# Antibody Fv variants against dihydroneopterin aldolase

Target, dihydroneopterin aldolase from Gammaproteobacteria (residues unprefixed): MMDILFIDRLTVMAYIGINDWEKNCLQKLIFDLQLSCNTEFFEDHQSVVSYIDYTHVNQVILSLVSQKHFYLIEDVANLIANTLIEKFCIYWVRVKVNKPGAIHNACNVGICVERKNKTLLKSLKKS

Starting Fv (heavy chain H:, light chain L:, each numbered sequentially): VH: QVQLVQSGAEVKKPGASVKVSCKAFGYTFTRLNMHWVRQAPGQGLEWVGWINPIFGLTNYAQKFQGRVTMTRDTSISTAYMELSRLRSDDTAVYYCARDSDVSPAFAIWGQGTMVTVSS VL: DIQMTQSPSSVSASVGDRVTIACRASESIYYNLNWYQQRPGKAPQLLIYAHKSLQSGVPSRFSGSGSGTDFTLTINSLQPEDFATYYCQQSVDRPYTFGGGTKLEIK

This is the structural model for those sequences.
């Protein structure tokens, strides 16, 4: 059984897009995150929240997205997903990146990526 | 102030085992993963594996599966790597290296431990 | 495993030169590329993470670029302390693999 830590609507100002005007203009990106852990690791009454430092997760996202220009929101999503899966020792992560205002007549346009920790999942099957 | 201090050089015969230690200073040991990387003389860098200090979860490069064991003692902020059934081509400098705070990059490295395997 | 190929294997250059080192991954690693500097007899030091983010304390003459499979490290206005071996490394999937290294030598 897996517990899921949610972080919803994490808002970051970022340089994103392929157009020349976007190189000097910060735009809002909104992240929805799901991080899953195996409850077997928390046999000593630790919760997913106490094991996974969500303040550190926020710091990671801010550091990765700030101070550089990305062309595609898929690249942002994949960078974040890979970084979280490798740093926090989690089974899988889902990262949804929303770029509001990218399409005039839509509330939101985004991409959702998933990454699994293949090696960690393999280790748990053996135990 | 952040640093990793490794145990001293080792000389071993083929078939023996070696256990290298890596003591962490200046940060919360359990917060960040510890990696082990080796470098044979005159050669490049090769990732051996990592350990998550909180639960002792490990991941090893397939090349080392069955011969490497990574452990830690959180009470003394120390990670260990033990390599068994040593061969002459295991002769290398073994580094411990800590994750950066914000990416899976190796921001802090130990000084390295030379392990020499010779008959 | 993701193979990382660096070129060239060595470069001779003079102080003040601009040097570019290439790194290619066998499959897309998106932006998950790190660069390390290793001076003789020393442990490697992180220069660049996430393809172009400079590690704290690294001079601005170092820059990284690229995405997907092709990446470069550029050193502008080479200094005497820059003569070292440089390694790229992918951090997208285990085992984390390094390039073969590029030795930068004084001409």
């Amino acid at each position: 059984m897996m517990d899921i830590l949610f972080i919803d609507r994490l808002t970051v100002m970022a340089y994103i897009g392929i157009n020349d005007w976007e190189k000097n203009c910060l735009q809002k990106l909104i992240f929805d995150l799901q991080l899953s852990c195996n409850t077997e690791f928390f046999e000593d009454h630790q919760s997913v929240v106490s094991y996974i430092d969500y303040t550190h997760v926020n710091q990671v996202i801010l550091s990765l997205v700030s101070q550089k220009h990305f062309y595609l929101i898929e690249d942002v999503a994949n960078l974040i997903a890979n970084t979280l899966i490798e740093k926090f020792c989690i089974y899988w992560v889902r990262v949804k990146v929303n770029k509001p205002g990218a399409i005039h007549n839509a509330c939101n346009v985004g991409i959702c990526v998933e990454r699994k920790n293949k090696t960690l999942l393999k280790s748990l099957k053996k135990s | 102030q952040v640093q990793l201090v490794q145990s001293g050089a080792e000389v071993k015969k083929p078939g023996a085992s070696v256990k290298v230690s890596c003591k962490a200073f200046g940060y919360t040991f359990t917060r960040l993963n510890m990696h082990w990387v080796r470098q044979a003389p005159g050669q490049g860098l090769e990732w051996v594996g990592w350990i998550n200090p909180i639960f002792g979860l490990t991941n090893y490069a397939q090349k080392f599966q069955g011969r490497v064991t990574m452990t830690r003692d959180t009470s003394i902020s120390t990670a260990y790597m033990e390599l068994s059934r040593l061969r002459s081509d295991d002769t290398a400098v073994y580094y411990c290296a800590r994750d950066s705070d914000v990416s899976p990059a190796f921001a802090i490295w130990g000084q390295g431990t030379m392990v020499t395997v010779s008959s | 495993d993701i193979q990382m190929t660096q070129s060239p294997s060595s470069v001779s250059a003079s102080v003040g030169d601009r040097v570019t080192i290439a790194c290619r991954a066998s499959e897309s690693i998106y932006y998950n590329l790190n660069w390390y500097q290793q001076r003789p007899g020393k442990a490697p030091q992180l220069l660049i993470y996430a393809h172009k983010s400079l590690q704290s304390g690294v001079p601005s003459r170092f820059s990284g670029s690229g995405s997907g499979t092709d990446f470069t490290l550029t050193i502008n206005s080479l200094q005497p302390e820059d003569f070292a071996t440089y390694y790229c490394q992918q951090s997208v999937d285990r085992p984390y693999t390094f390039g073969g290294g590029t030795k930068l030598e004084i001409k």

All structures and effects on binding here are computed predictions, plausible estimates rather than measurements.

## 1. H:p.Val102Tyr/H:p.Pro104Glu

In CDR-H3, H:Val102 rests against target Val60 and Ser63, and H:Pro104 against Thr83 and Glu86. Replacing both is predicted to destabilize the complex. The variant cannot be placed reliably; tyrosine may crowd the helix, or glutamate may repel Glu86. The starting design remains the template, meaning the best design so far.

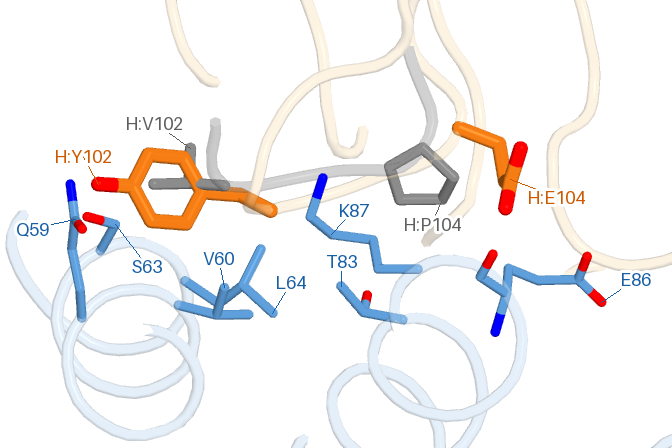
H:p.Val102Tyr/H:p.Pro104Glu overlaid on the template's pose near Val60 and Glu86, with old side chains gray, new ones orange and target residues blue. Only one of the repeated predictions is pictured each time, with dashes for its possible hydrogen bonds; some don't hold up in repeat predictions, and the text doesn't count them.

## 2. H:p.Val102Tyr/H:p.Ser103Thr

The same replacement beside Val60 and Ser63 now accompanies one at H:Ser103, which grazes Thr83 and Lys87. This pair is predicted to destabilize the complex. Its binding geometry is uncertain, but either larger side chain might overfill the space around CDR-H3.

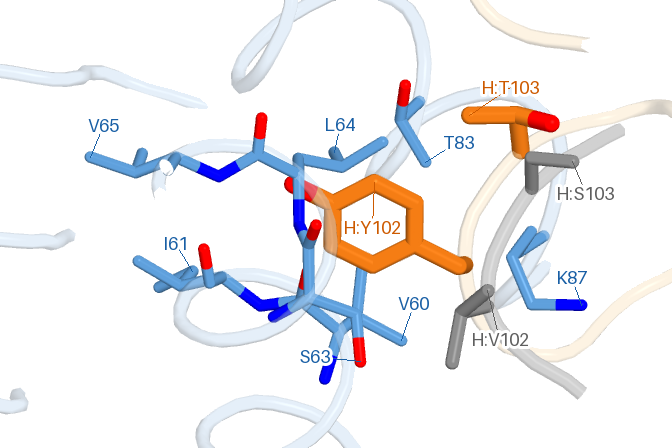
H:p.Val102Tyr/H:p.Ser103Thr overlaid on the template's pose near Val60, Ser63, Thr83 and Lys87.

## 3. H:p.Asp99Glu

H:Asp99 in CDR-H3 forms a salt bridge with Lys87. Lengthening it by one methylene is predicted to stabilize the complex greatly, and this variant becomes the template. The bridge persists, while H:Ser103 gains a backbone hydrogen bond to Lys87, H:Pro104 meets that lysine, and L:Tyr49 contacts Leu64. Glutamate's reach probably preserves the charge pair while letting neighboring residues settle more favorably.

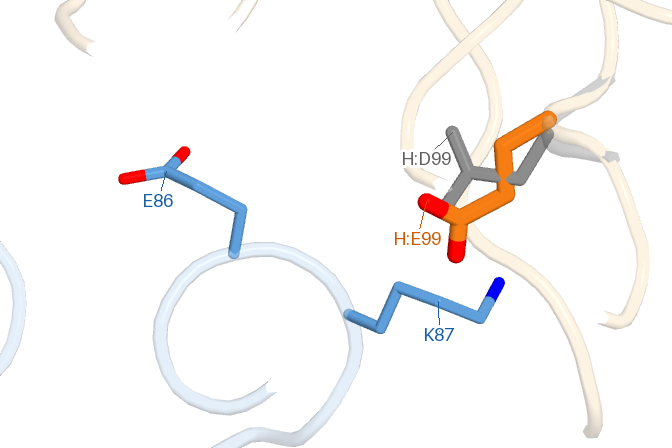
H:p.Asp99Glu beside Glu86 and Lys87.

## 4. H:p.Ser103Thr

H:Ser103, now sharing a backbone hydrogen bond with Lys87, receives an extra methyl group. Strong destabilization is predicted. Threonine keeps the bond, but H:Pro104 loses Thr83, and H:Ile54 and H:Phe55 lose Tyr51. A branch close to the backbone may shift the loop, with effects reaching across the interface.

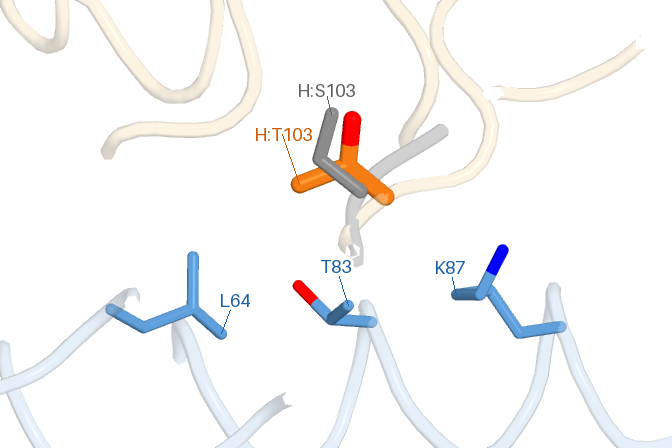
H:p.Ser103Thr among Leu64, Thr83 and Lys87.

## 5. L:p.Asn32Leu

In the template, L:Asn32 of CDR-L1 only brushes Leu79, Asn82 and Thr83. Leucine leaves predicted stability about the same and is not adopted. It lies against Leu79 and Asn82, but L:Tyr31 loses Leu79 and H:Pro104 loses Thr83, so gains and losses may cancel.

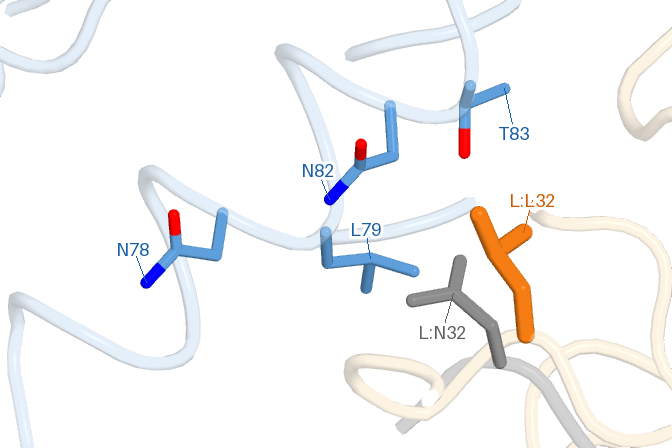
L:p.Asn32Leu facing Leu79, Asn82 and Thr83.

## 6. H:p.Phe55His/H:p.Ser103Glu

H:Phe55 in CDR-H2 nestles among Phe41, Phe42, Tyr51 and Cys89, while H:Ser103 has its backbone bond to Lys87. Together, the replacements are predicted to destabilize the complex. Histidine trades the hydrophobic patch for a hydrogen bond to Ser50, and glutamate loses the Lys87 bond. Either change could be responsible.

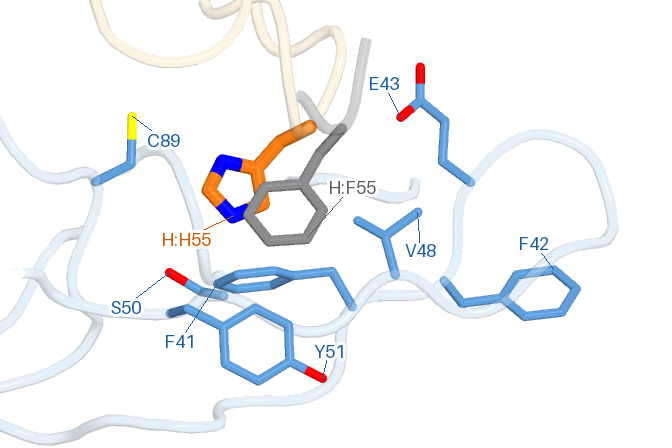
H:p.Phe55His with Phe41, Phe42, Ser50 and Tyr51.

## 7. H:p.Phe55Arg

Here H:Phe55 alone changes, at the same hydrophobic patch. Predicted stability hardly moves, and the template stands. Of the old partners, arginine retains only Phe41, but H:Trp50 picks up Cys89 and H:Asp101 gains a backbone bond to Lys87. Such compensation may make the aromatic ring dispensable.

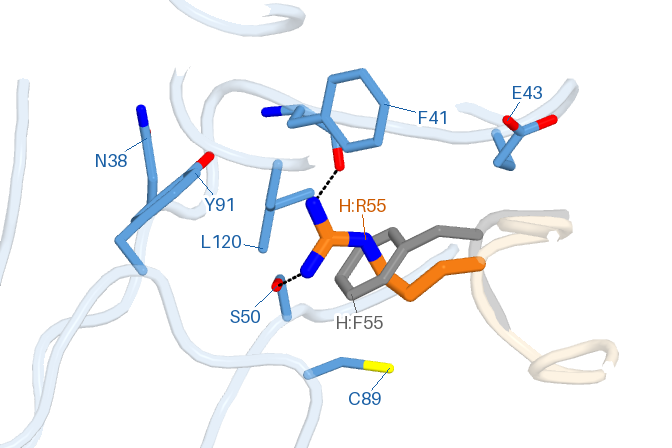
H:p.Phe55Arg near Phe41, Glu43 and Cys89.

## 8. H:p.Phe55Leu/L:p.Val92Tyr

Another replacement of H:Phe55 on its patch is paired with one at L:Val92 in CDR-L3, which touches Asn82 and has a backbone hydrogen bond to Arg115. The combination is predicted to stabilize the complex, and both enter the template. Leucine keeps Phe41, Tyr51 and Cys89, tyrosine lies against Asn82, and H:Glu99 now also presses against Lys87. A better overall fit is plausible, though neither replacement can be credited alone.

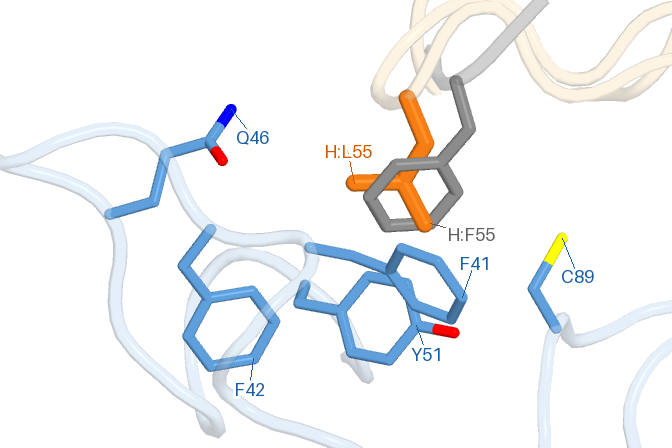
H:p.Phe55Leu beside Phe41, Tyr51 and Cys89.

## 9. H:p.Ser103Val/L:p.Tyr96Pro

H:Ser103 makes its backbone bond to Lys87, and L:Tyr96 in CDR-L3 both touches and hydrogen-bonds to Glu86. This variant is predicted to destabilize the complex severely. Valine makes only glancing contacts, and proline none that persist. Losing bonds to two adjacent target residues probably matters, although their shares cannot be separated.

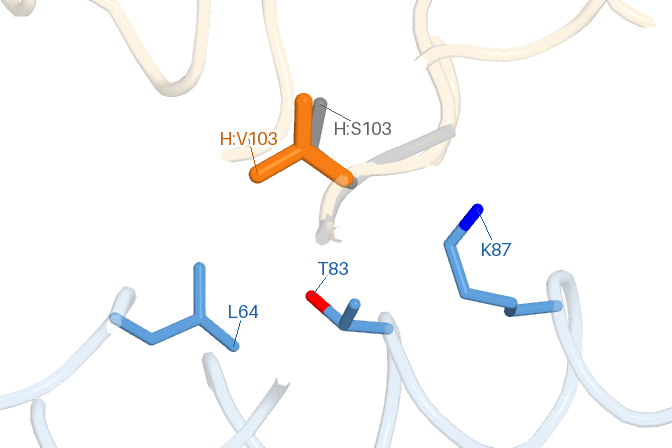
H:p.Ser103Val near Leu64, Thr83 and Lys87.

## 10. H:p.Glu99Leu

H:Glu99 lies against Lys87 and pairs with its charge. Leucine is predicted to destabilize the complex greatly. No dependable binding arrangement emerges, but an uncharged side chain cannot form the salt bridge, which is the likely cause.

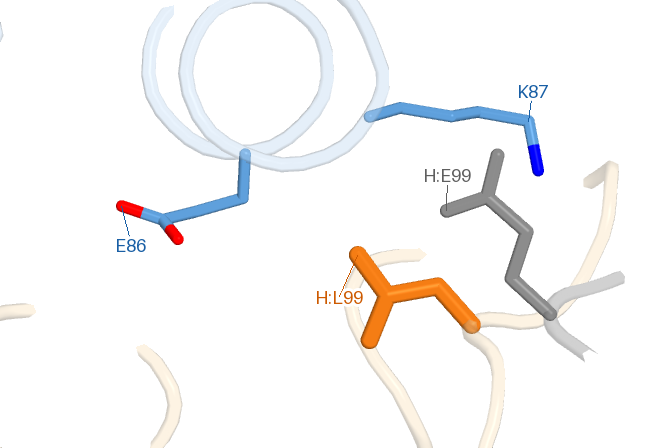
H:p.Glu99Leu with Glu86 and Lys87.

## 11. L:p.Tyr30Arg

L:Tyr30 in CDR-L1 leans on Asn78. The replacement is predicted to be roughly neutral, so tyrosine stays. Arginine reaches the same residue, although L:Tyr92 loses Asn82. The Asn78 contact apparently does not require a ring.

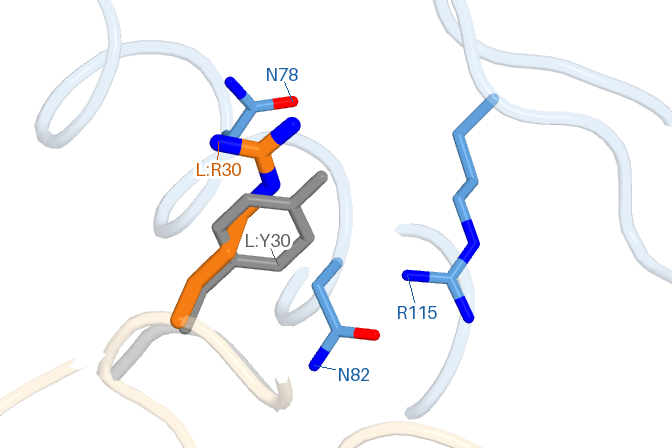
L:p.Tyr30Arg near Asn78, Asn82 and Arg115.

## 12. H:p.Asn33Ser

H:Asn33 in CDR-H1 hydrogen-bonds to the backbone of Lys87. Shortening it has little predicted effect, and the template is unchanged. Serine makes no lasting target contact, suggesting that this particular bond contributes little overall.

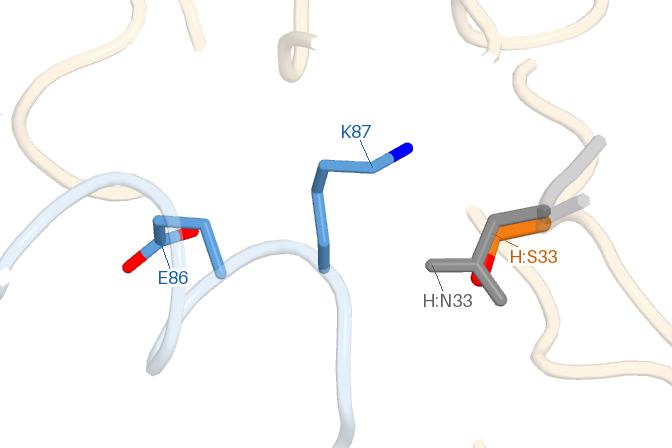
H:p.Asn33Ser beside Glu86 and Lys87.

## 13. H:p.Leu32Phe/H:p.Asp101Gly

H:Leu32 in CDR-H1 skims His56 and Lys87, while H:Asp101 in CDR-H3 has a backbone hydrogen bond to His56. The prediction is a large destabilization. The new contacts are uncertain: phenylalanine might crowd the neighboring loop, or glycine might make CDR-H3 too flexible.

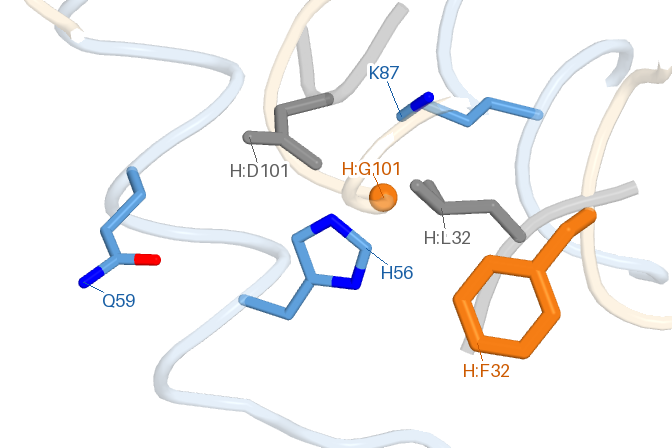
H:p.Leu32Phe/H:p.Asp101Gly with His56, Gln59 and Lys87.

## 14. H:p.Gly56Arg/L:p.Asn32Tyr

H:Gly56 in CDR-H2 has no consistent target partner, and L:Asn32 lightly touches Leu79, Asn82 and Thr83. Enlarging both is predicted to destabilize the complex sharply. With no trustworthy structure, the cause is open. Tyrosine may be too bulky against the helix, or CDR-H2 may need glycine's backbone freedom.

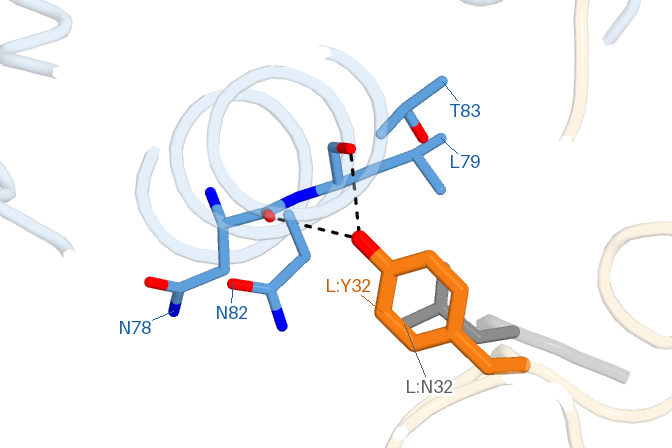
L:p.Asn32Tyr facing Leu79, Asn82 and Thr83.

## 15. L:p.Lys52Ser

L:Lys52 in CDR-L2 donates a hydrogen bond to the backbone of His69. Serine is predicted to stabilize the complex and joins the template. It has no persistent target contact, so the contacts do not explain the gain. Perhaps immobilizing and desolvating the lysine costs more than its bond returns.

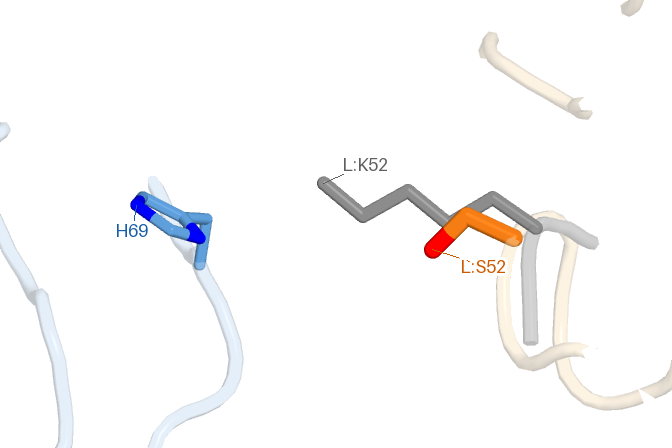
L:p.Lys52Ser near His69.

## 16. H:p.Ser103Glu

In this template, H:Ser103 makes only slight contact with Thr83 and Lys87. Glutamate on its own is predicted to destabilize the complex. It hydrogen-bonds to Thr83, but H:Val102 exchanges Gln59 and Val60 for Leu64, H:Pro104 loses Thr83, and L:Asp93 approaches the like-charged Glu86. Accommodating the longer side chain seems to cost more than the new bond provides.

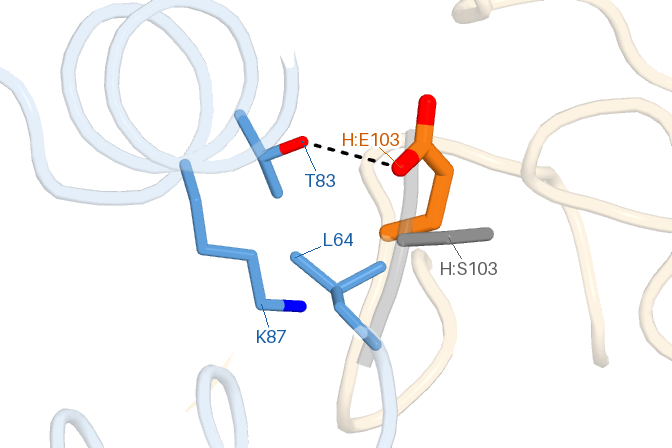
H:p.Ser103Glu among Leu64, Thr83 and Lys87.

## 17. H:p.Leu55Val/H:p.Asn59Asp

Within CDR-H2, H:Leu55 now rests on Cys89 and H:Asn59 on Thr119. Predicted stability is essentially unchanged, and neither replacement is kept. Valine contacts Phe41 instead, while aspartate hydrogen-bonds to Thr119, suggesting an exchange of comparable interactions.

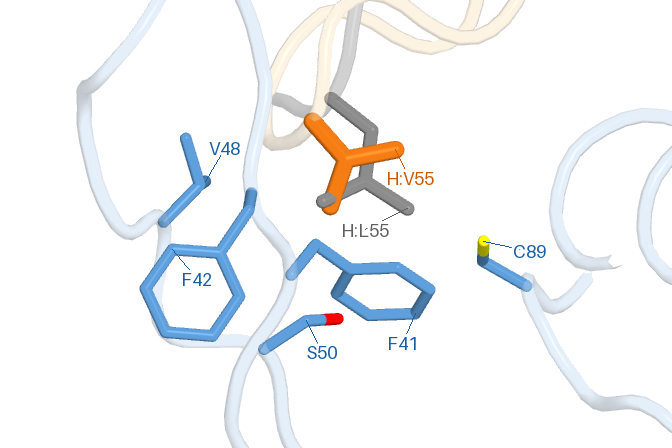
H:p.Leu55Val beside Phe41, Phe42 and Cys89.

## The final design and what the target favors

The best design is variant 15, which carries H:p.Phe55Leu/H:p.Asp99Glu/L:p.Lys52Ser/L:p.Val92Tyr. Its interface is confidently modelled, and its complex is predicted to be far more stable than the starting one.

Final Fv: VH: QVQLVQSGAEVKKPGASVKVSCKAFGYTFTRLNMHWVRQAPGQGLEWVGWINPILGLTNYAQKFQGRVTMTRDTSISTAYMELSRLRSDDTAVYYCARESDVSPAFAIWGQGTMVTVSS VL: DIQMTQSPSSVSASVGDRVTIACRASESIYYNLNWYQQRPGKAPQLLIYAHSSLQSGVPSRFSGSGSGTDFTLTINSLQPEDFATYYCQQSYDRPYTFGGGTKLEIK

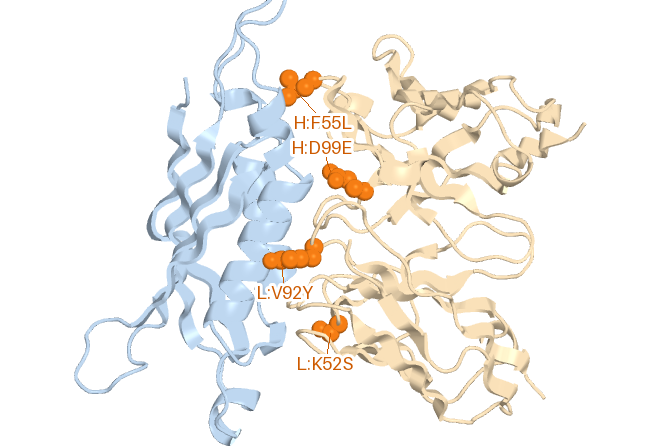
The final complex, with the target pale blue, the binder pale orange and side chains that differ from the start as orange spheres.

The predictions favor a binder centered on the target helix bearing Asn82, Glu86 and Lys87. The clearest preference is for H:Glu99 opposite Lys87, where both charge and reach appear to matter. Glu86 is met by the positive charge of L:Arg94 and a hydrogen bond from L:Tyr96, while L:Asn32, L:Ser91 and L:Tyr92 engage Asn82. Of these, only L:Asn32 is varied alone, and it tolerates leucine.

In CDR-H3, the predictions favor small, unbranched H:Ser103, flanked by compact H:Val102 and H:Pro104 against the target's helices, though evidence for those neighbors comes only from paired replacements. Serine is also preferred to lysine at L:52. Positions H:33, H:55 and L:30 are more permissive, and H:Leu55 and L:Tyr92 are supported as a pair.

The predictions argue against removing the charge at H:99 or enlarging H:103. They also disfavor the combinations containing H:Tyr102, H:Gly101, L:Tyr32 or L:Pro96. A new hydrogen bond is not expected to be enough when it disturbs the surrounding fit.